The target was the addiction module toxin RelE from the Parcubacteria group, or possibly one domain of it. The binder was a nanobody, numbered here sequentially along its chain rather than by an antibody scheme.

Target sequence: MGNLDKQLKKFPQEERSEIERLVGRIVDRDLTGVDCKKLKGLKNFFRVRKGRIRIIFELIDNEEPNIITIERRTENTYKFLT

Starting nanobody: QVQLQESGGGLVQAGGSLRLSCAASGRGFLVLIMGWYRQAPGKEREFVATINIDGETDYADSVKGRFTISRDNAKNTVYLQMNSLKPEDTAVYYCAAKAWILDYVLGTNTEGVYWGQGTQVTVSS

The site spanned strands, helices and loops of RelE. It offered hydrophobic surface around L39, L42, F45 and I68, a positive patch including R47, R49 and R54, and a greasy tail bearing F80 and L81. Every structure and outcome below was computed, not measured. Each mutant was compared with the working design, meaning the best sequence up to that point.

## Mutant 1: I33W

With I33W in CDR1, the nanobody was predicted to bind about as well as before. Isoleucine had rested against the target's Y78 and F80, while the bulkier tryptophan met Y78 and L81, perhaps an even trade of hydrophobic contacts. The starting sequence remained the working design.

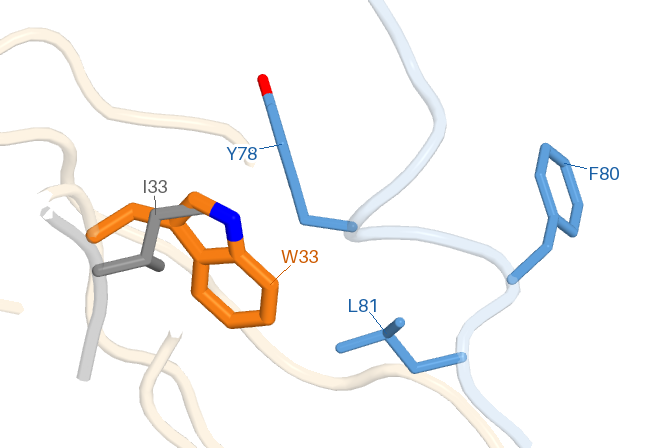
I33W, with the old side chain in gray, the new one in orange, and target residues Y78, F80 and L81 in blue. Each close-up shows one of several predicted models, with close polar atoms joined by dashes; some don't hold up in repeat predictions, and the text doesn't count them.

## Mutant 2: I33P

The I33P swap underperformed in silico and was dropped. The nanobody could not be placed reliably, leaving the fate of its contacts with RelE's Y78 and F80 unknown. Proline restricts the backbone and lacks an amide hydrogen, so it may have distorted CDR1.

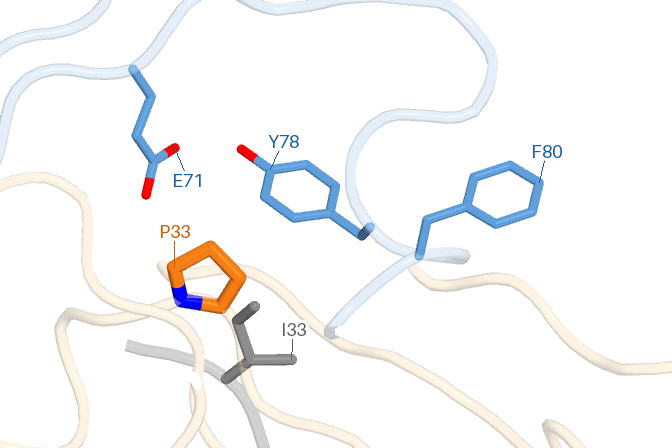
I33P beside target residues E71, Y78 and F80.

## Mutant 3: A97V

A97V, at the base of CDR3, left predicted binding about level and was not kept. Alanine only grazed the target's F80, and the larger valine did no more.

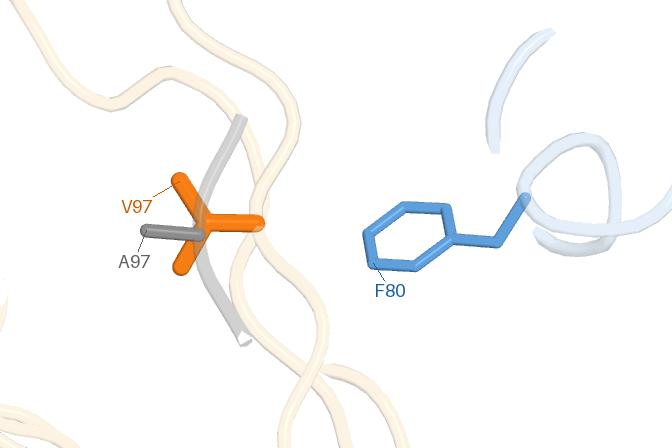
A97V near the target's F80.

## Mutant 4: N109L

Further along CDR3, N109L roughly matched the working design in silico. A hydrogen bond to RelE's N66 gave way to packing against its I68, while the binder's L102 lost touch with I68. Gains and losses may have cancelled, and asparagine stayed.

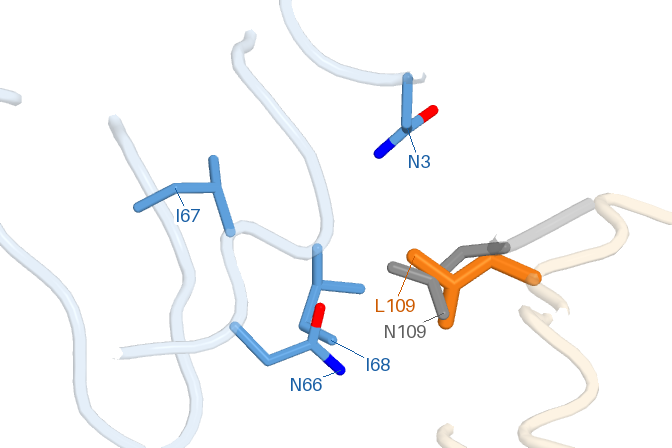
N109L with target residues N3, N66, I67 and I68.

## Mutant 5: N109V

N109V made a poorer predicted binder and was discarded. No trustworthy model of the complex emerged. Losing the hydrogen bond to the target's N66 seems an insufficient explanation, since leucine had lost it harmlessly. Valine branches closer to the backbone, which may have suited the loop less well.

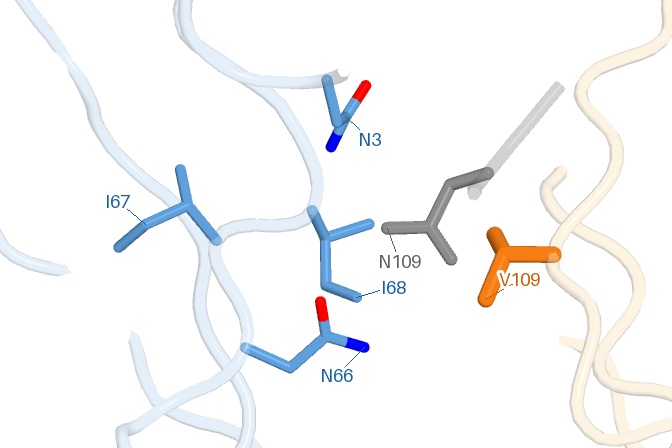
N109V alongside RelE's N3, N66, I67 and I68.

## Mutant 6: I33L

Back in CDR1, I33L made no clear difference to predicted binding and was set aside. Leucine kept isoleucine's contact with the target's F80 but let go of Y78, suggesting that the tyrosine contact was dispensable.

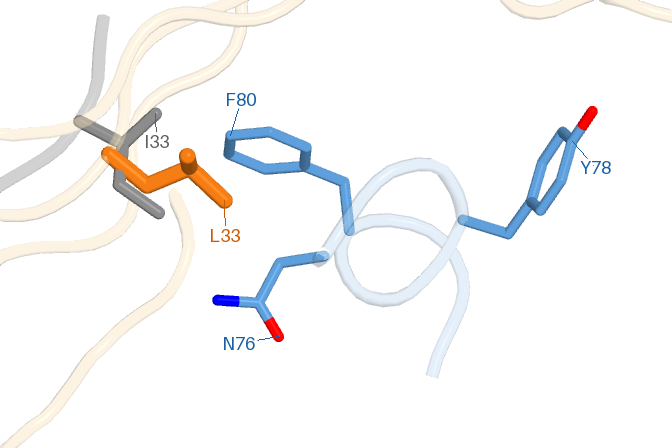
I33L near target residues N76, Y78 and F80.

## Mutant 7: Y104H

The CDR3 swap Y104H gave a comparable predicted binder. Histidine, another ring able to donate a hydrogen bond, reproduced both tyrosine's bond and its packing with RelE's E58. The working design kept tyrosine.

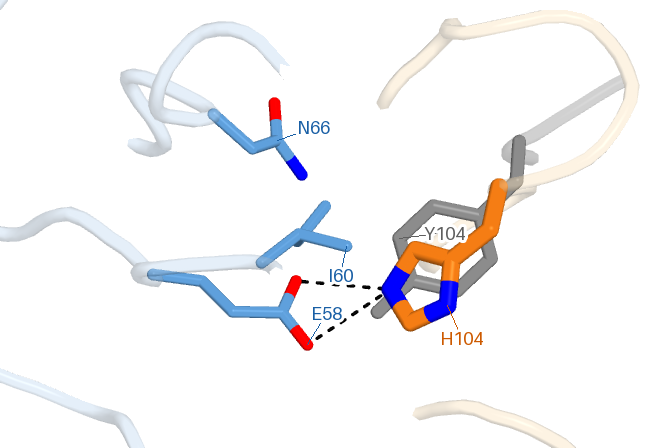
Y104H with the target's E58, I60 and N66.

## Mutant 8: A97L

A97L performed much like the working design in silico, so alanine remained. Leucine brushed the target's L81 where alanine had brushed F80. Even with a longer side chain, this position appeared peripheral.

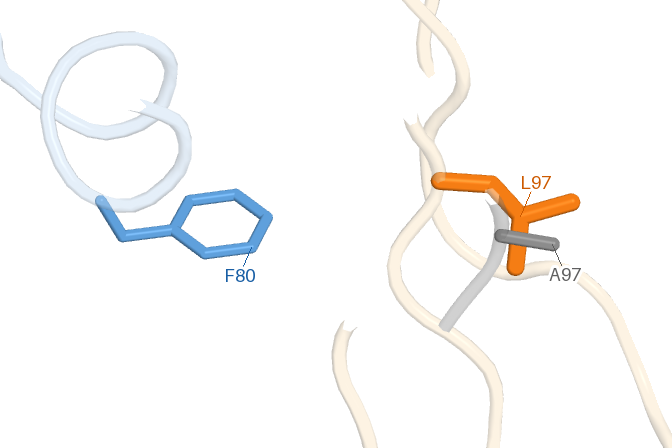
A97L beside RelE's F80.

## Mutant 9: W100T

With W100T in CDR3, the nanobody was predicted to bind far better. Tryptophan had lain against the target's Q7, I68 and T69, whereas the small, polar threonine only skimmed I68.

Other contacts shifted too. The binder's N109 gave up its hydrogen bond to RelE's N66, packed against N3 and formed a backbone hydrogen bond with K6. In CDR2, I53 reached the target's I56, although that contact had also appeared in neutral mutants. The bulky tryptophan may have kept CDR3 from settling against RelE's first helix. W100T was carried forward into the working design.

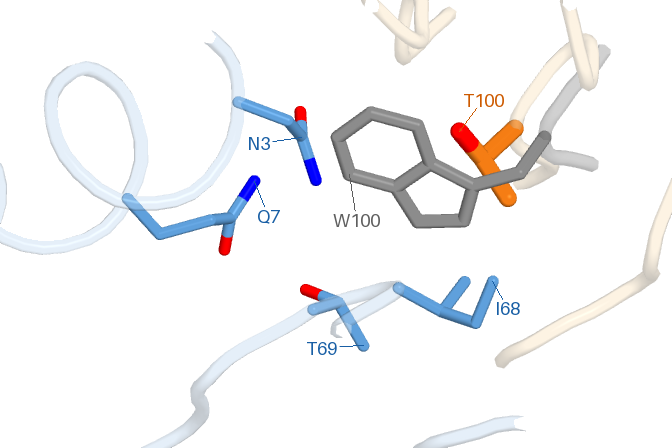
W100T among target residues N3, Q7, I68 and T69.

## Mutant 10: N109S

On this new background, N109S left predicted binding essentially unchanged. Serine kept the backbone bond to RelE's K6, replaced packing against N3 with hydrogen bonds, and bonded to the backbone of I68. Such bonds may only repay the cost of displacing water, and the swap was not adopted.

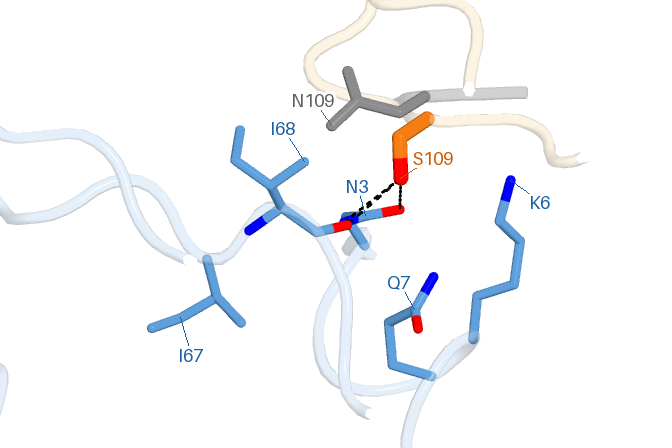
N109S with RelE's N3, K6, Q7, I67 and I68.

## Mutant 11: D54L

D54L in CDR2 was on a par with the working design in silico. Aspartate had formed salt bridges with the target's R47, R49 and R54, while leucine simply leaned on R47 and R54. Packing against these long side chains, plus shifts elsewhere, may have offset the lost charge. Aspartate was retained.

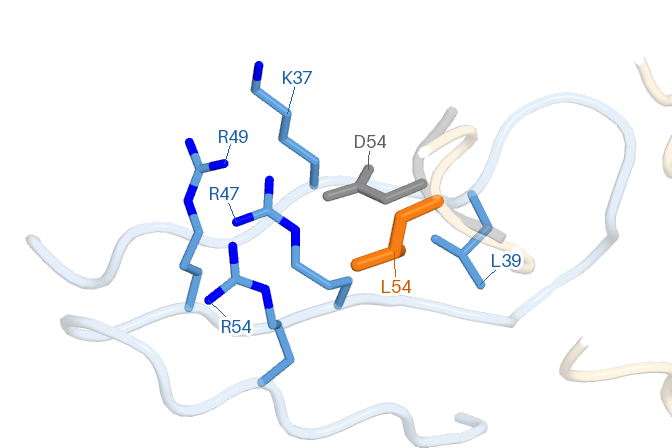
D54L among the target's K37, L39, R47, R49 and R54.

## Mutant 12: I33V

The I33V mutant was predicted to bind about equally well and went no further. In the working design, isoleucine now packed only against RelE's F80, and the shorter valine still reached that ring.

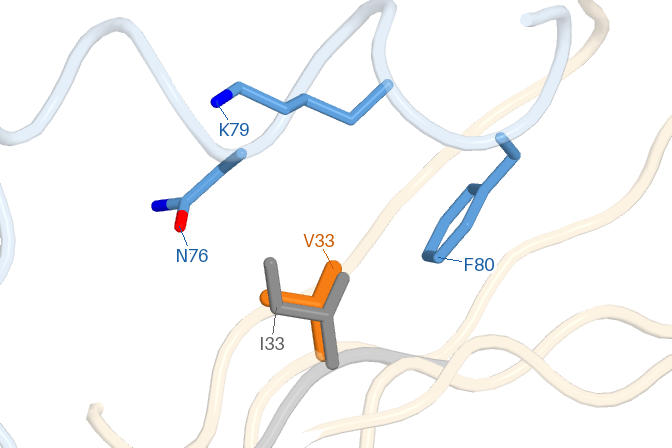
I33V beside target residues N76, K79 and F80.

## Mutant 13: K98L

Predicted binding held steady with K98L in CDR3. Both side chains lay against the target's F80, suggesting that leucine could stand in for lysine's hydrocarbon stem. Lysine stayed in place.

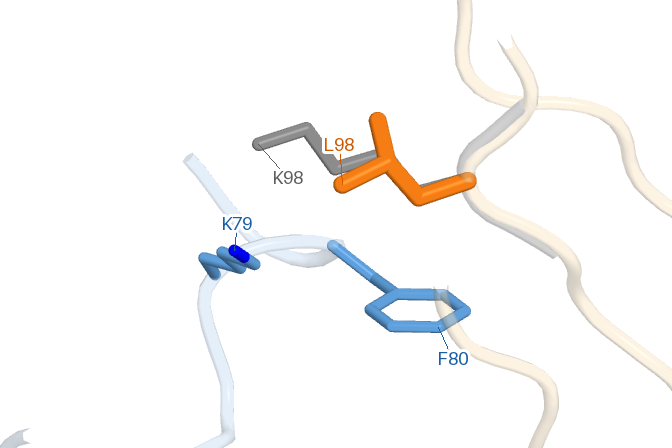
K98L near RelE's K79 and F80.

## Mutant 14: I33A

I33A yielded a similar predicted binder and was not taken up. Even alanine preserved isoleucine's contact with the target's F80. Nearby, the binder's T50 lost that ring, while its D58 gained a salt bridge to RelE's K79.

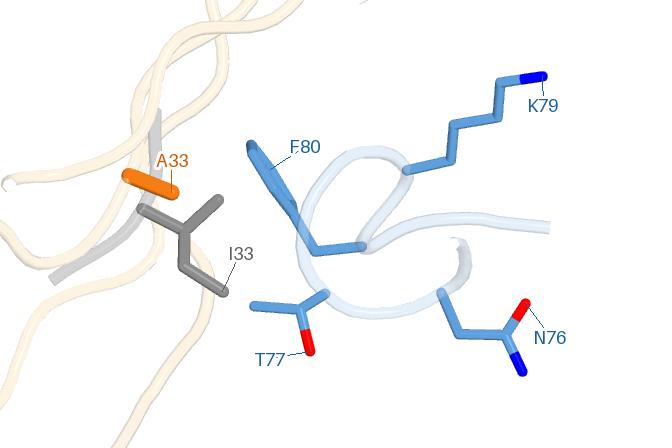
I33A with target residues N76, T77, K79 and F80.

## Mutant 15: I33S

In silico, I33S came out about even with the working design, which kept isoleucine. Serine also touched RelE's F80, though the binder's T50 again lost it. Position 33 apparently needed neither bulk nor a hydrophobic side chain.

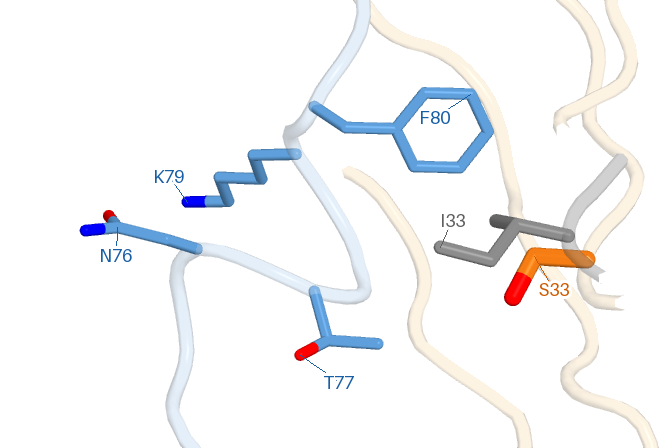
I33S alongside the target's N76, T77, K79 and F80.

## Mutant 16: T110V

The CDR3 swap T110V had little effect on predicted binding and was left behind. It exchanged a hydroxyl for a methyl group, but neither residue made a consistent contact with RelE.

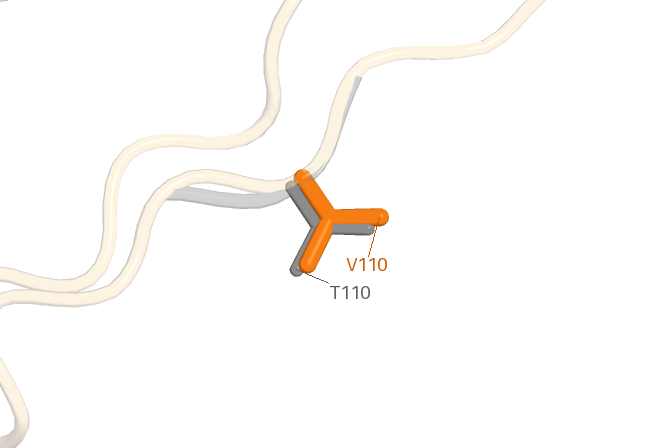
T110V, with no target residue close enough to draw.

## Mutant 17: A96M

A96M, at the start of CDR3, was predicted to bind much as the working design did. Alanine had touched the target's F80, while methionine met L81 instead, and the binder's I33 and T50 both lost F80. The new packing may have compensated, but alanine was kept.

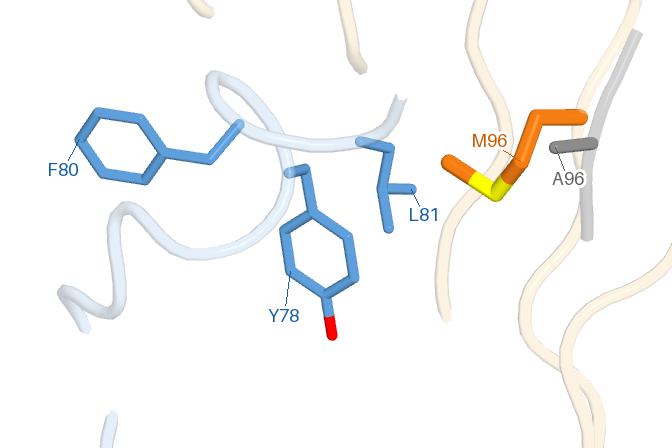
A96M near RelE's Y78, F80 and L81.

## Mutant 18: A96V

A96V neither outperformed nor underperformed in silico, leaving the working design as it was. Valine also switched from the target's F80 to L81, suggesting that the tail could accommodate hydrophobic partners of several sizes.

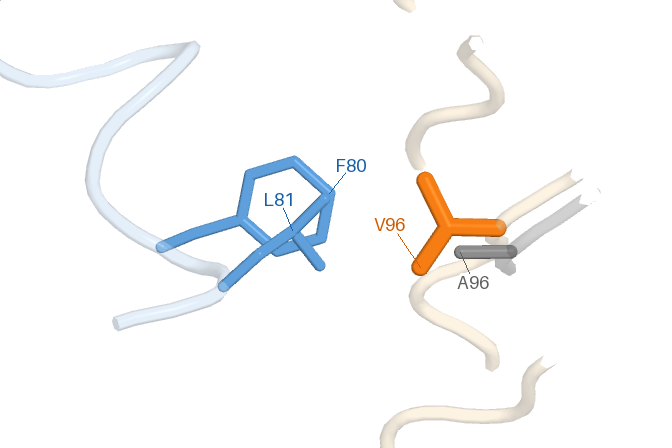
A96V beside target residues F80 and L81.

## Mutant 19: N52A

N52A in CDR2 outperformed the working design in silico and was kept. Asparagine had only grazed RelE's R54, and alanine made no lasting contact. The binder's neighboring D54 gained a backbone hydrogen bond to the target's K37 and lost its salt bridge to R54, while the binder's N109 stopped packing against RelE's N3. A smaller side chain may have let CDR2 sit more comfortably, though the contacts alone did not explain the gain.

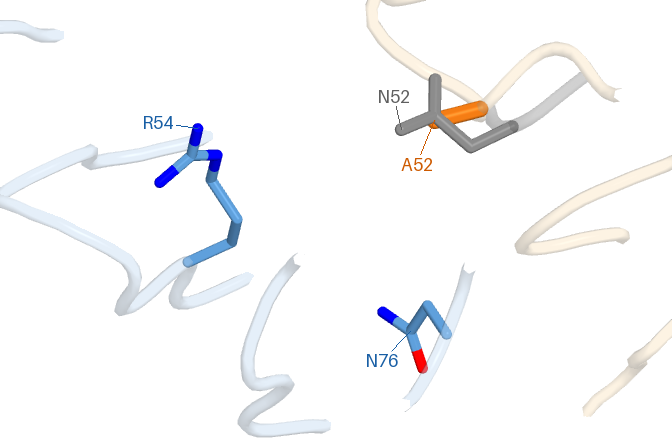
N52A with the target's R54 and N76.

## The resulting design

The best design carried W100T and N52A. It was predicted to bind far better than the starting nanobody, and its interface was modelled with confidence.

Final nanobody: QVQLQESGGGLVQAGGSLRLSCAASGRGFLVLIMGWYRQAPGKEREFVATIAIDGETDYADSVKGRFTISRDNAKNTVYLQMNSLKPEDTAVYYCAAKATILDYVLGTNTEGVYWGQGTQVTVSS

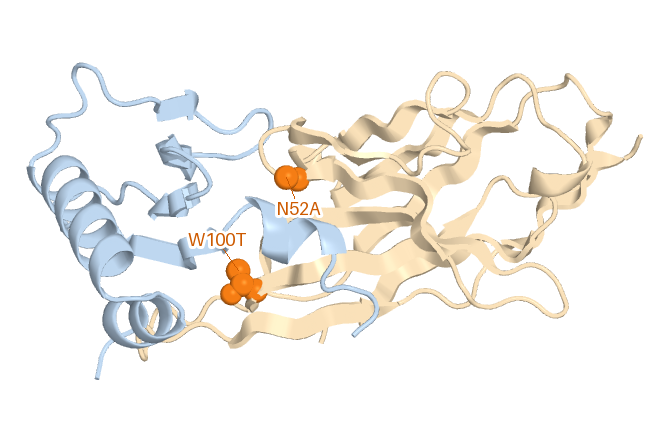
The whole final complex, with RelE in pale blue, the nanobody in pale orange, and the side chains changed by W100T and N52A as orange spheres.

## What RelE wants from a binder

The predictions favored hydrophobic cover over much of the site. The binder's I33, Y37, T50, A96, K98 and W115 gathered around RelE's F80 and L81. Its L30 and I53 covered the target's L39, L42 and F45 patch, and its L102 met RelE's I68.

Polar partners completed the modelled interface. The binder's acidic D54 and E56 faced the target's arginines, its E111 and K98 paired with RelE's K10 and E71 respectively, and its Y104 offered a hydrogen-bonding ring to the target's E58. Many interface positions were never varied, and leucine served about as well at 54 or 98, so not every charge looked essential.

Both predicted gains came from smaller side chains that made little contact themselves: threonine at binder position 100, with the larger effect, and alanine at 52. Position 33 accepted residues ranging from serine to tryptophan, while extra bulk at 96 or 97 bought nothing. The predictions favored avoiding tryptophan at 100, proline at 33 and, at least alongside W100, valine at 109.